The target is a winged helix-turn-helix domain-containing protein from Anaerococcus octavius, possibly a single domain of it: MTKPVSANRLIARSKKLLNIYENFSDEIRLNNIVLETSTNKLTYKNTFVILAQNEGELLASLMKAHPNAISKDELLKQTWNTEYIDENILHVNINRLRKKLKSLGLDNFIVNVRSVGYKINIEEV

The starting binder is a nanobody: QVQLVESGGALVQPGGSLRLSCAASGFTFPIYNMRWYRQAPGKEREWVAGMYIGNGYKSYEDSVKGRFTISRDDARNTVYLQMNSLKPEDTAVYYCNVRGGNDYWGQGTQVTVSS

Predicted starting complex, target first:
Amino acid sequence: MTKPVSANRLIARSKKLLNIYENFSDEIRLNNIVLETSTNKLTYKNTFVILAQNEGELLASLMKAHPNAISKDELLKQTWNTEYIDENILHVNINRLRKKLKSLGLDNFIVNVRSVGYKINIEEV
Amino acid sequence: QVQLVESGGALVQPGGSLRLSCAASGFTFPIYNMRWYRQAPGKEREWVAGMYIGNGYKSYEDSVKGRFTISRDDARNTVYLQMNSLKPEDTAVYYCNVRGGNDYWGQGTQVTVSS
């Protein structure tokens, strides 16, 4: 499969190389929202929540795909390594993530794109 | 800090068995998803097996189904990969993976299947 290398893939490669020495602090940043990947701490404006593992994986996938939507099948593959699993597991975890985002004041941060999947709503950040 | 340590790799004859172990430490969140990947010479690292939702859901790459079994010891925060009916094409460095937004990898353990 031949795809252009995205900025998120280049950033991930750089972080992986630095981790060779195990002195790298991992973050994924989109505007004012920061996900610390070793702790799953999600920070926005002086407040934070701690994400469960699945929530952190899903949010990271969404943040790395931004500004593009990412399909339900691809989210299933990235978090559970198969799209042949009941989509309810994705729905439950997206809803849990949405509740934590709402607690930070990020209502409607994750939106459904009909017939495509999920994406980040840039106007919320 | 975060550390993943694989062990159990060895040289084995075709048809043989090996059990790999991976111990995880230093994560500040509960770990429910743990995965095995492998990288053969000249190839990209590829997913082999995963255990998700603690021990509730397991999945495998097609070429290892029925031969490999992933399992977990919650008390030791350790995941295992039981590899049976090993073939020369299973020769690779096997890596344990935990994800917390980005991938965290162990150092790998070499499995060589050769007569």

The site combines the target's Thr37–Asn40 stretch, helical residues Gln53, Asn54 and Glu57, and a patch running from Gln78 to Ile85. Numbering is sequential along each chain and follows no antibody scheme. All structures and substitution effects are computed predictions, not measurements. Each trial modifies the baseline, the best design so far.

## Trial 1: F29D + Y104R

Binder Phe29 (CDR1) rests against target Ser38, Thr39, Asn40 and Gln53, while binder Tyr104 (CDR3) packs and hydrogen-bonds with target Thr37 and Ser38. The predicted effect is strongly negative, and the binder has no reliable placement. Replacing two rings with charged groups may remove useful packing.

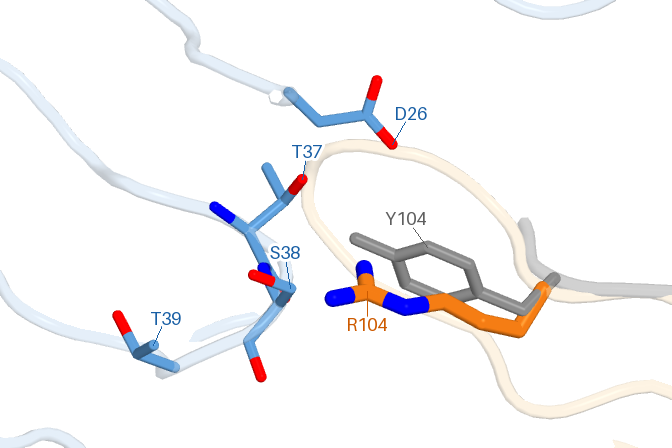
Y104R beside target Thr37, Ser38 and Thr39, with the old side chain gray, the new one orange and target residues blue. Only one of the repeated predictions is pictured each time, with dashes for its possible hydrogen bonds; the text goes by what most predictions agree on, which may be fewer bonds.

## Trial 2: F29W + P30L

Binder Phe29 lies on the target's Ser38–Asn40 stretch and Gln53, and its neighbor Pro30 only grazes Gln53. The variant is predicted to bind much more weakly, with an uncertain orientation. Tryptophan may be too large, or losing proline may loosen CDR1.

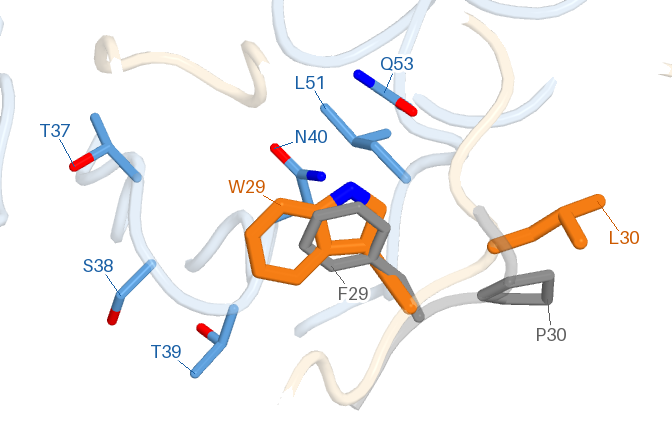
F29W + P30L near target Ser38, Thr39, Asn40 and Gln53.

## Trial 3: F29Y + G101H

Binder Phe29 gains a hydroxyl, and Gly101 (CDR3), whose backbone hydrogen-bonds to target Lys64, gains a ring. The predicted effect is strongly negative, leaving the interface unresolved. Since the first substitution is conservative, lost glycine flexibility is a plausible cause, though neither is tested alone.

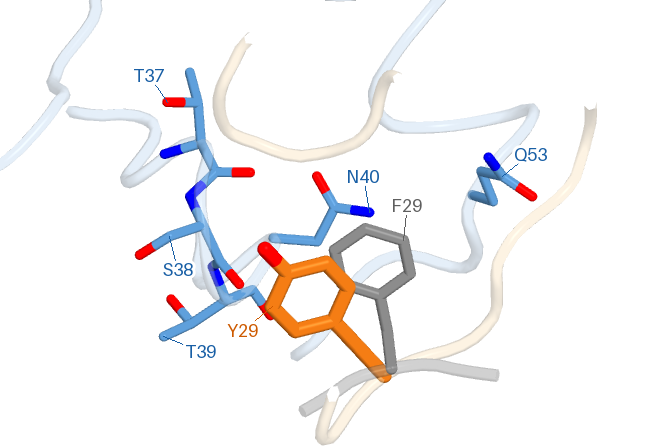
F29Y beside target Ser38, Thr39, Asn40 and Gln53.

## Trial 4: T28S + Y57R

Binder Thr28 (CDR1) brushes target Ser38 and Thr39, and binder Tyr57 (CDR2) packs against target Thr82 and Ile85. Much weaker binding is predicted, and no dependable complex emerges. Flexible, charged arginine probably covers the isoleucine less well than a ring does.

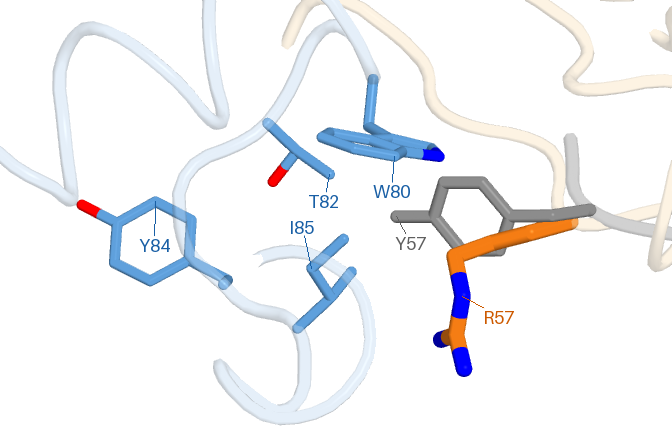
Y57R near target Trp80, Thr82, Tyr84 and Ile85.

## Trial 5: T28I + S59R

Both binder residues are peripheral: Thr28 skims target Ser38 and Thr39, and Ser59 (CDR2) skims target Trp80, Asn81 and Thr82. The predicted effect is strongly negative.

Ile28 makes no consistent contact, while Arg59 packs and hydrogen-bonds with target Thr82. The binder shifts, so its Phe29 leaves target Ser38–Asn40 and its Tyr32 gains a hydrogen bond to the Ser38 backbone and packing on Gln53. These contacts do not readily explain the decline.

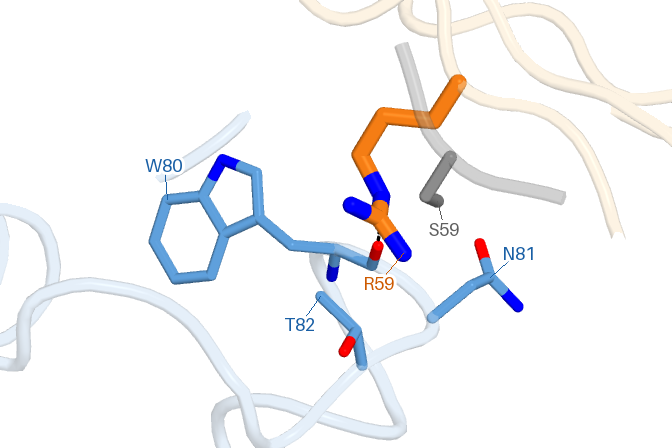
S59R beside target Trp80, Asn81 and Thr82.

## Trial 6: N33Q + R35Y

In CDR1, binder Asn33 hydrogen-bonds to target Gln53, Asn54 and Glu57. Binder Arg35 forms a salt bridge with Glu57 and hydrogen bonds to Asn81 and the Thr79 backbone. This pair is predicted to bind far more weakly, without a clear binding mode. Tyrosine cannot supply the salt bridge, and the longer glutamine may misplace its amide.

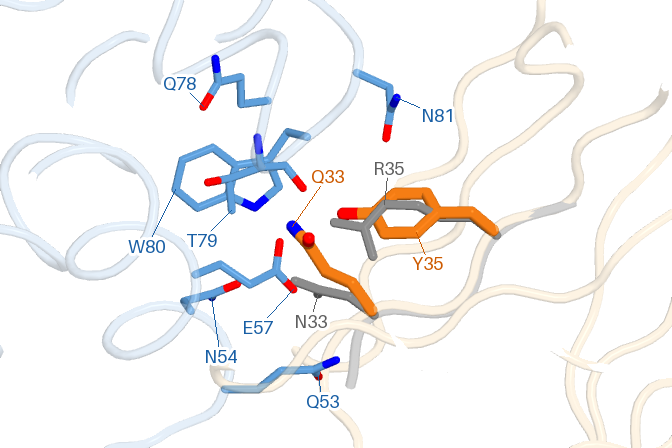
N33Q + R35Y among target Gln53, Asn54, Glu57, Thr79 and Asn81.

## Trial 7: Y52F + G101D

Binder Tyr52 (CDR2) packs on target Trp80 and Asn81, hydrogen-bonding to the former's backbone and to the latter. Binder Gly101 contacts target Lys64 through its backbone. The predicted effect is strongly negative and the placement uncertain. Phenylalanine lacks the hydrogen-bonding hydroxyl, and aspartate may also strain CDR3.

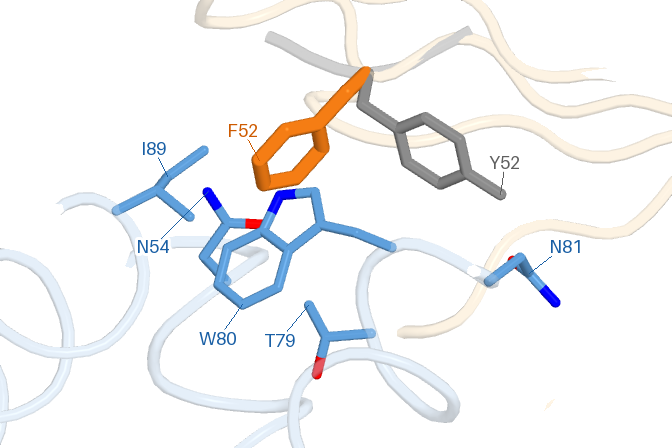
Y52F near target Thr79, Trp80 and Asn81.

## Trial 8: I53V + G100Y

Binder Ile53 (CDR2) has no stable target contact, and Gly100 (CDR3) lightly touches target Thr37 and Asn40. The variant is predicted to bind much more tightly and becomes the baseline.

Tyr100 packs against target Ser38, and the Val53 backbone hydrogen-bonds to target Asn54. The binder shifts: its Phe29 leaves Ser38–Asn40, its Tyr32 bonds to the Ser38 backbone and packs on Gln53, and its framework Trp47 reaches Thr82. Trial 5 shows the same Phe29 and Tyr32 changes, so these alone are unlikely to explain the gain. The added ring and the smaller residue at 53 may together seat the loops better.

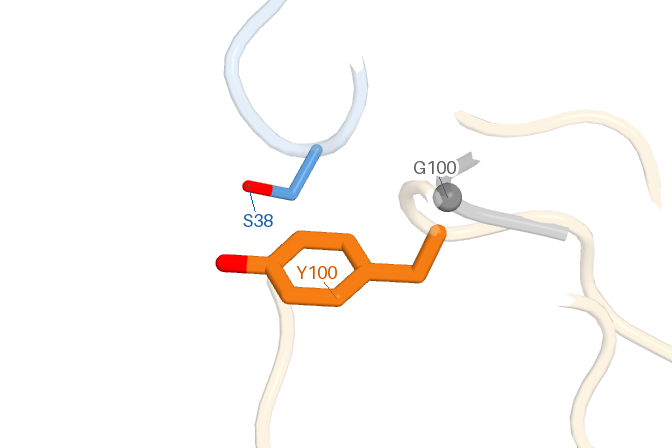
G100Y beside target Ser38.

## Trial 9: R35K + S59Y

Binder Arg35 still links target Glu57, Thr79 and Asn81, and binder Ser59 now hydrogen-bonds to the target's Trp80 backbone. The predicted effect is strongly negative, with no trustworthy complex. Lysine keeps the charge but probably cannot bridge three partners as arginine's branched tip does. Tyrosine may also crowd position 59.

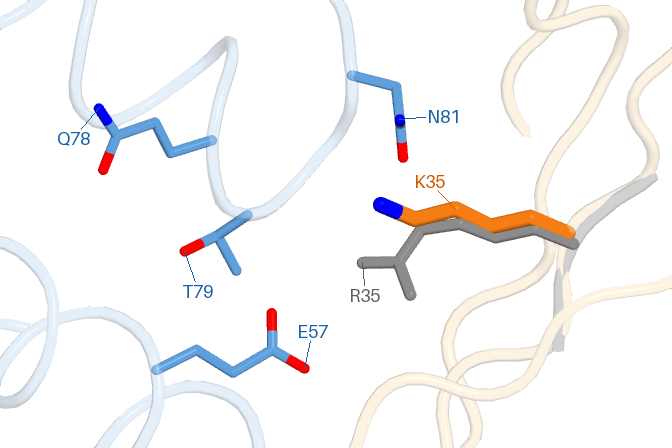
R35K near target Glu57, Gln78, Thr79 and Asn81.

## Trial 10: I31D + G101Q

Binder Ile31 (CDR1) is in marginal contact with target Gln53, and binder Gly101 now forms a backbone-to-backbone hydrogen bond with target Thr37. Predicted binding is much weaker, and the orientation is unresolved. As with histidine and aspartate, a side chain at 101 may disfavor the loop's shape, although the new charge at 31 could contribute.

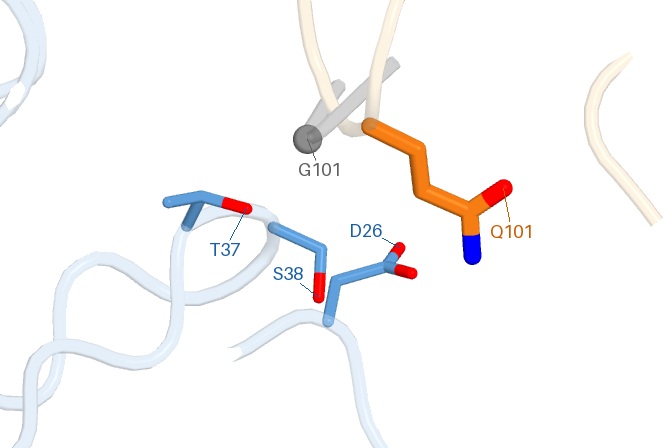
G101Q near target Asp26, Thr37 and Ser38.

## Trial 11: Y52M + V53N

Binder Tyr52 packs on target Trp80 and bonds to its backbone and to Asn81, while the binder's Val53 backbone bonds to target Asn54. The predicted effect is strongly negative, and the binder lacks a settled position. Methionine, like phenylalanine, has no hydroxyl to keep those bonds, and asparagine may alter the adjoining backbone.

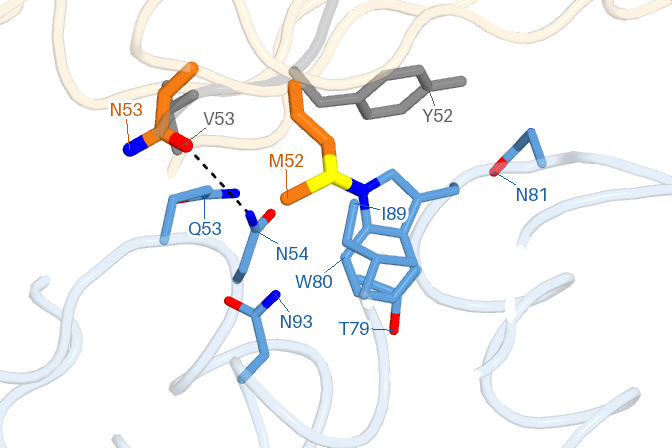
Y52M + V53N near target Asn54, Trp80 and Asn81.

## Trial 12: N33D + Y100S

Binder Asn33 engages target Gln53 and Asn54, and binder Tyr100 covers target Ser38. The variant is predicted to bind far more weakly, with an ill-defined interface. Aspartate may be repelled by nearby target Glu57, and serine gives up the ring's packing surface.

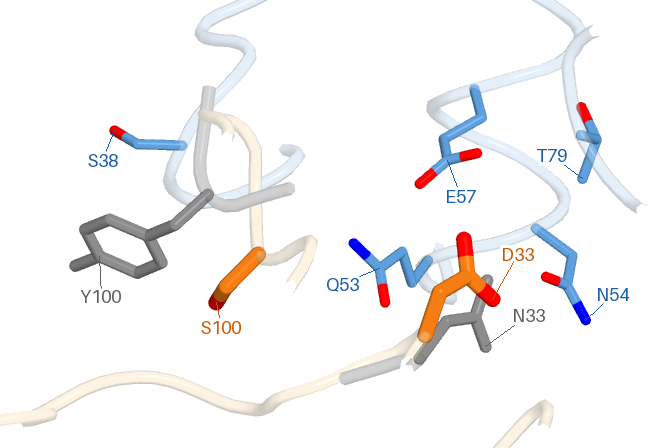
N33D + Y100S near target Ser38, Gln53, Asn54 and Glu57.

## Trial 13: Y32S + V53S

Binder Tyr32 (CDR1) spans the target's Ser38 backbone and Gln53, and binder Val53 bonds through its backbone to target Asn54. The predicted effect is strongly negative, with no reliable arrangement. Serine is probably too short to span Tyr32's partners, and at 53 it may support CDR2 less well.

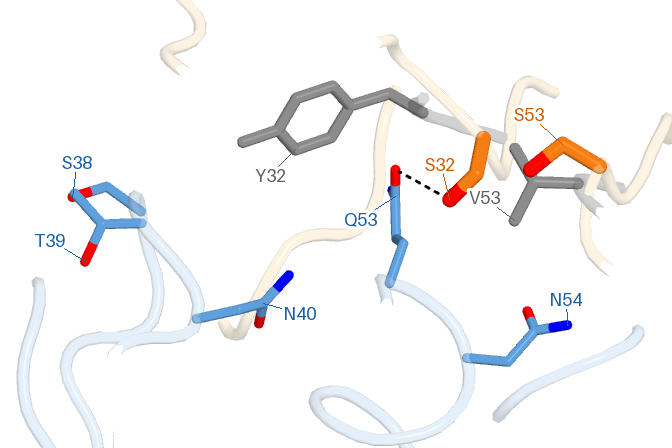
Y32S + V53S near target Ser38, Gln53 and Asn54.

## Trial 14: Y57W + S59G

Binder Tyr57 now packs against target Ile89, and binder Ser59 hydrogen-bonds to the target's Trp80 backbone. The predicted effect is positive, and both substitutions enter the baseline.

Trp57 packs on target Trp80, Ile85 and Ile89, while Gly59 makes no lasting contact. The broader ring plausibly covers enough of this hydrophobic patch to outweigh the lost hydrogen bond. Glycine may make room for it, but their contributions cannot be separated.

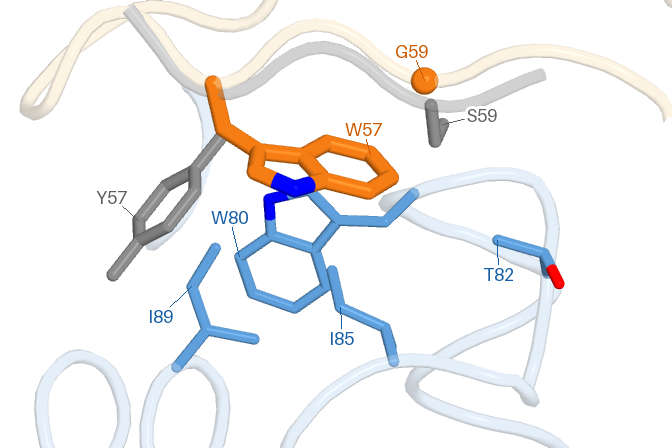
Y57W + S59G beside target Trp80, Thr82, Ile85 and Ile89.

## Trial 15: R35P + V53I

Binder Arg35 ties together target Glu57, Thr79 and Asn81, and binder Val53, whose backbone bonds to target Asn54, reverts to isoleucine. Much weaker binding is predicted, with the placement in doubt. Proline removes arginine's polar network and may distort the backbone, so the result says little about position 53.

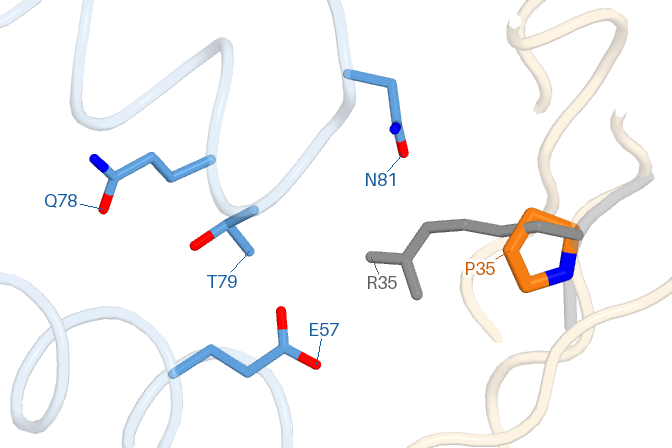
R35P near target Glu57, Gln78, Thr79 and Asn81.

## Trial 16: W57L + Y100D

Binder Trp57 covers target Trp80, Ile85 and Ile89, and binder Tyr100 lies against target Ser38. The predicted effect is strongly negative, and no convincing complex remains. Both rings are lost: leucine is hydrophobic but probably too small for the patch, and aspartate offers little packing surface.

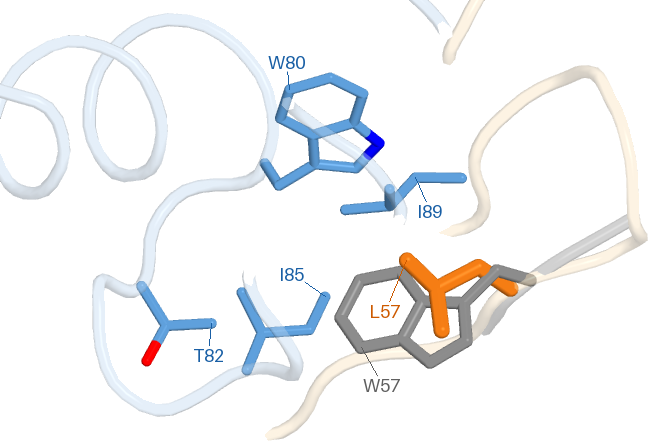
W57L near target Trp80, Thr82, Ile85 and Ile89.

## Final design

The best design comes from trial 14 and carries I53V + Y57W + S59G + G100Y. It has a confidently modelled interface and is predicted to bind much more tightly than the starting nanobody.

Its sequence is: QVQLVESGGALVQPGGSLRLSCAASGFTFPIYNMRWYRQAPGKEREWVAGMYVGNGWKGYEDSVKGRFTISRDDARNTVYLQMNSLKPEDTAVYYCNVRYGNDYWGQGTQVTVSS

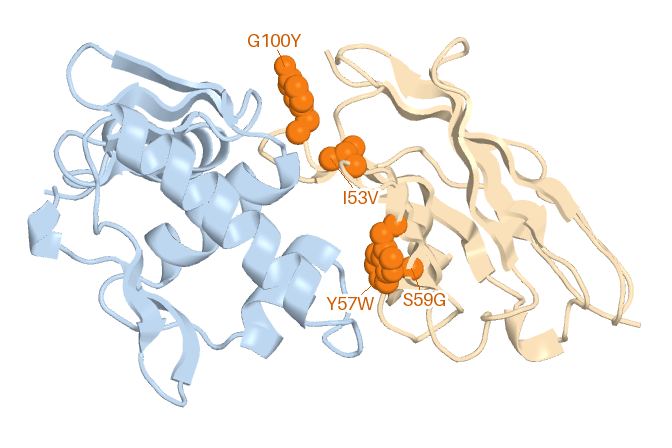
The final complex, with the target pale blue, the binder pale orange and side chains that differ from the start as orange spheres.

## What the target wants from a binder

The predictions favor a polar center flanked by aromatic packing. In the center, binder Arg35 and Arg99 both form salt bridges with target Glu57 and bond to the backbone at Thr79 and Gln78, respectively. The small, neutral binder Asn33 engages target Gln53 and Asn54, and the Val53 backbone also bonds to Asn54.

On one flank, a large ring at binder position 57 suits target Trp80, Ile85 and Ile89, with a small residue at 59. Binder Tyr52 offers a ring and a hydroxyl to target Trp80 and Asn81, while framework Tyr37 bonds to Asn81 and Trp47 packs on Asn81 and Thr82. On the other flank, binder Tyr32 and Tyr100 meet target Ser38, and Gly101 pairs with the Thr37 backbone.

The predictions disfavor replacing binder Arg35 or Asn33, removing the hydroxyl at 52, losing the rings at 32, 57 or 100, placing bulk at 59 and adding a side chain at 101. Because every trial changes two residues, each single-position preference remains an inference.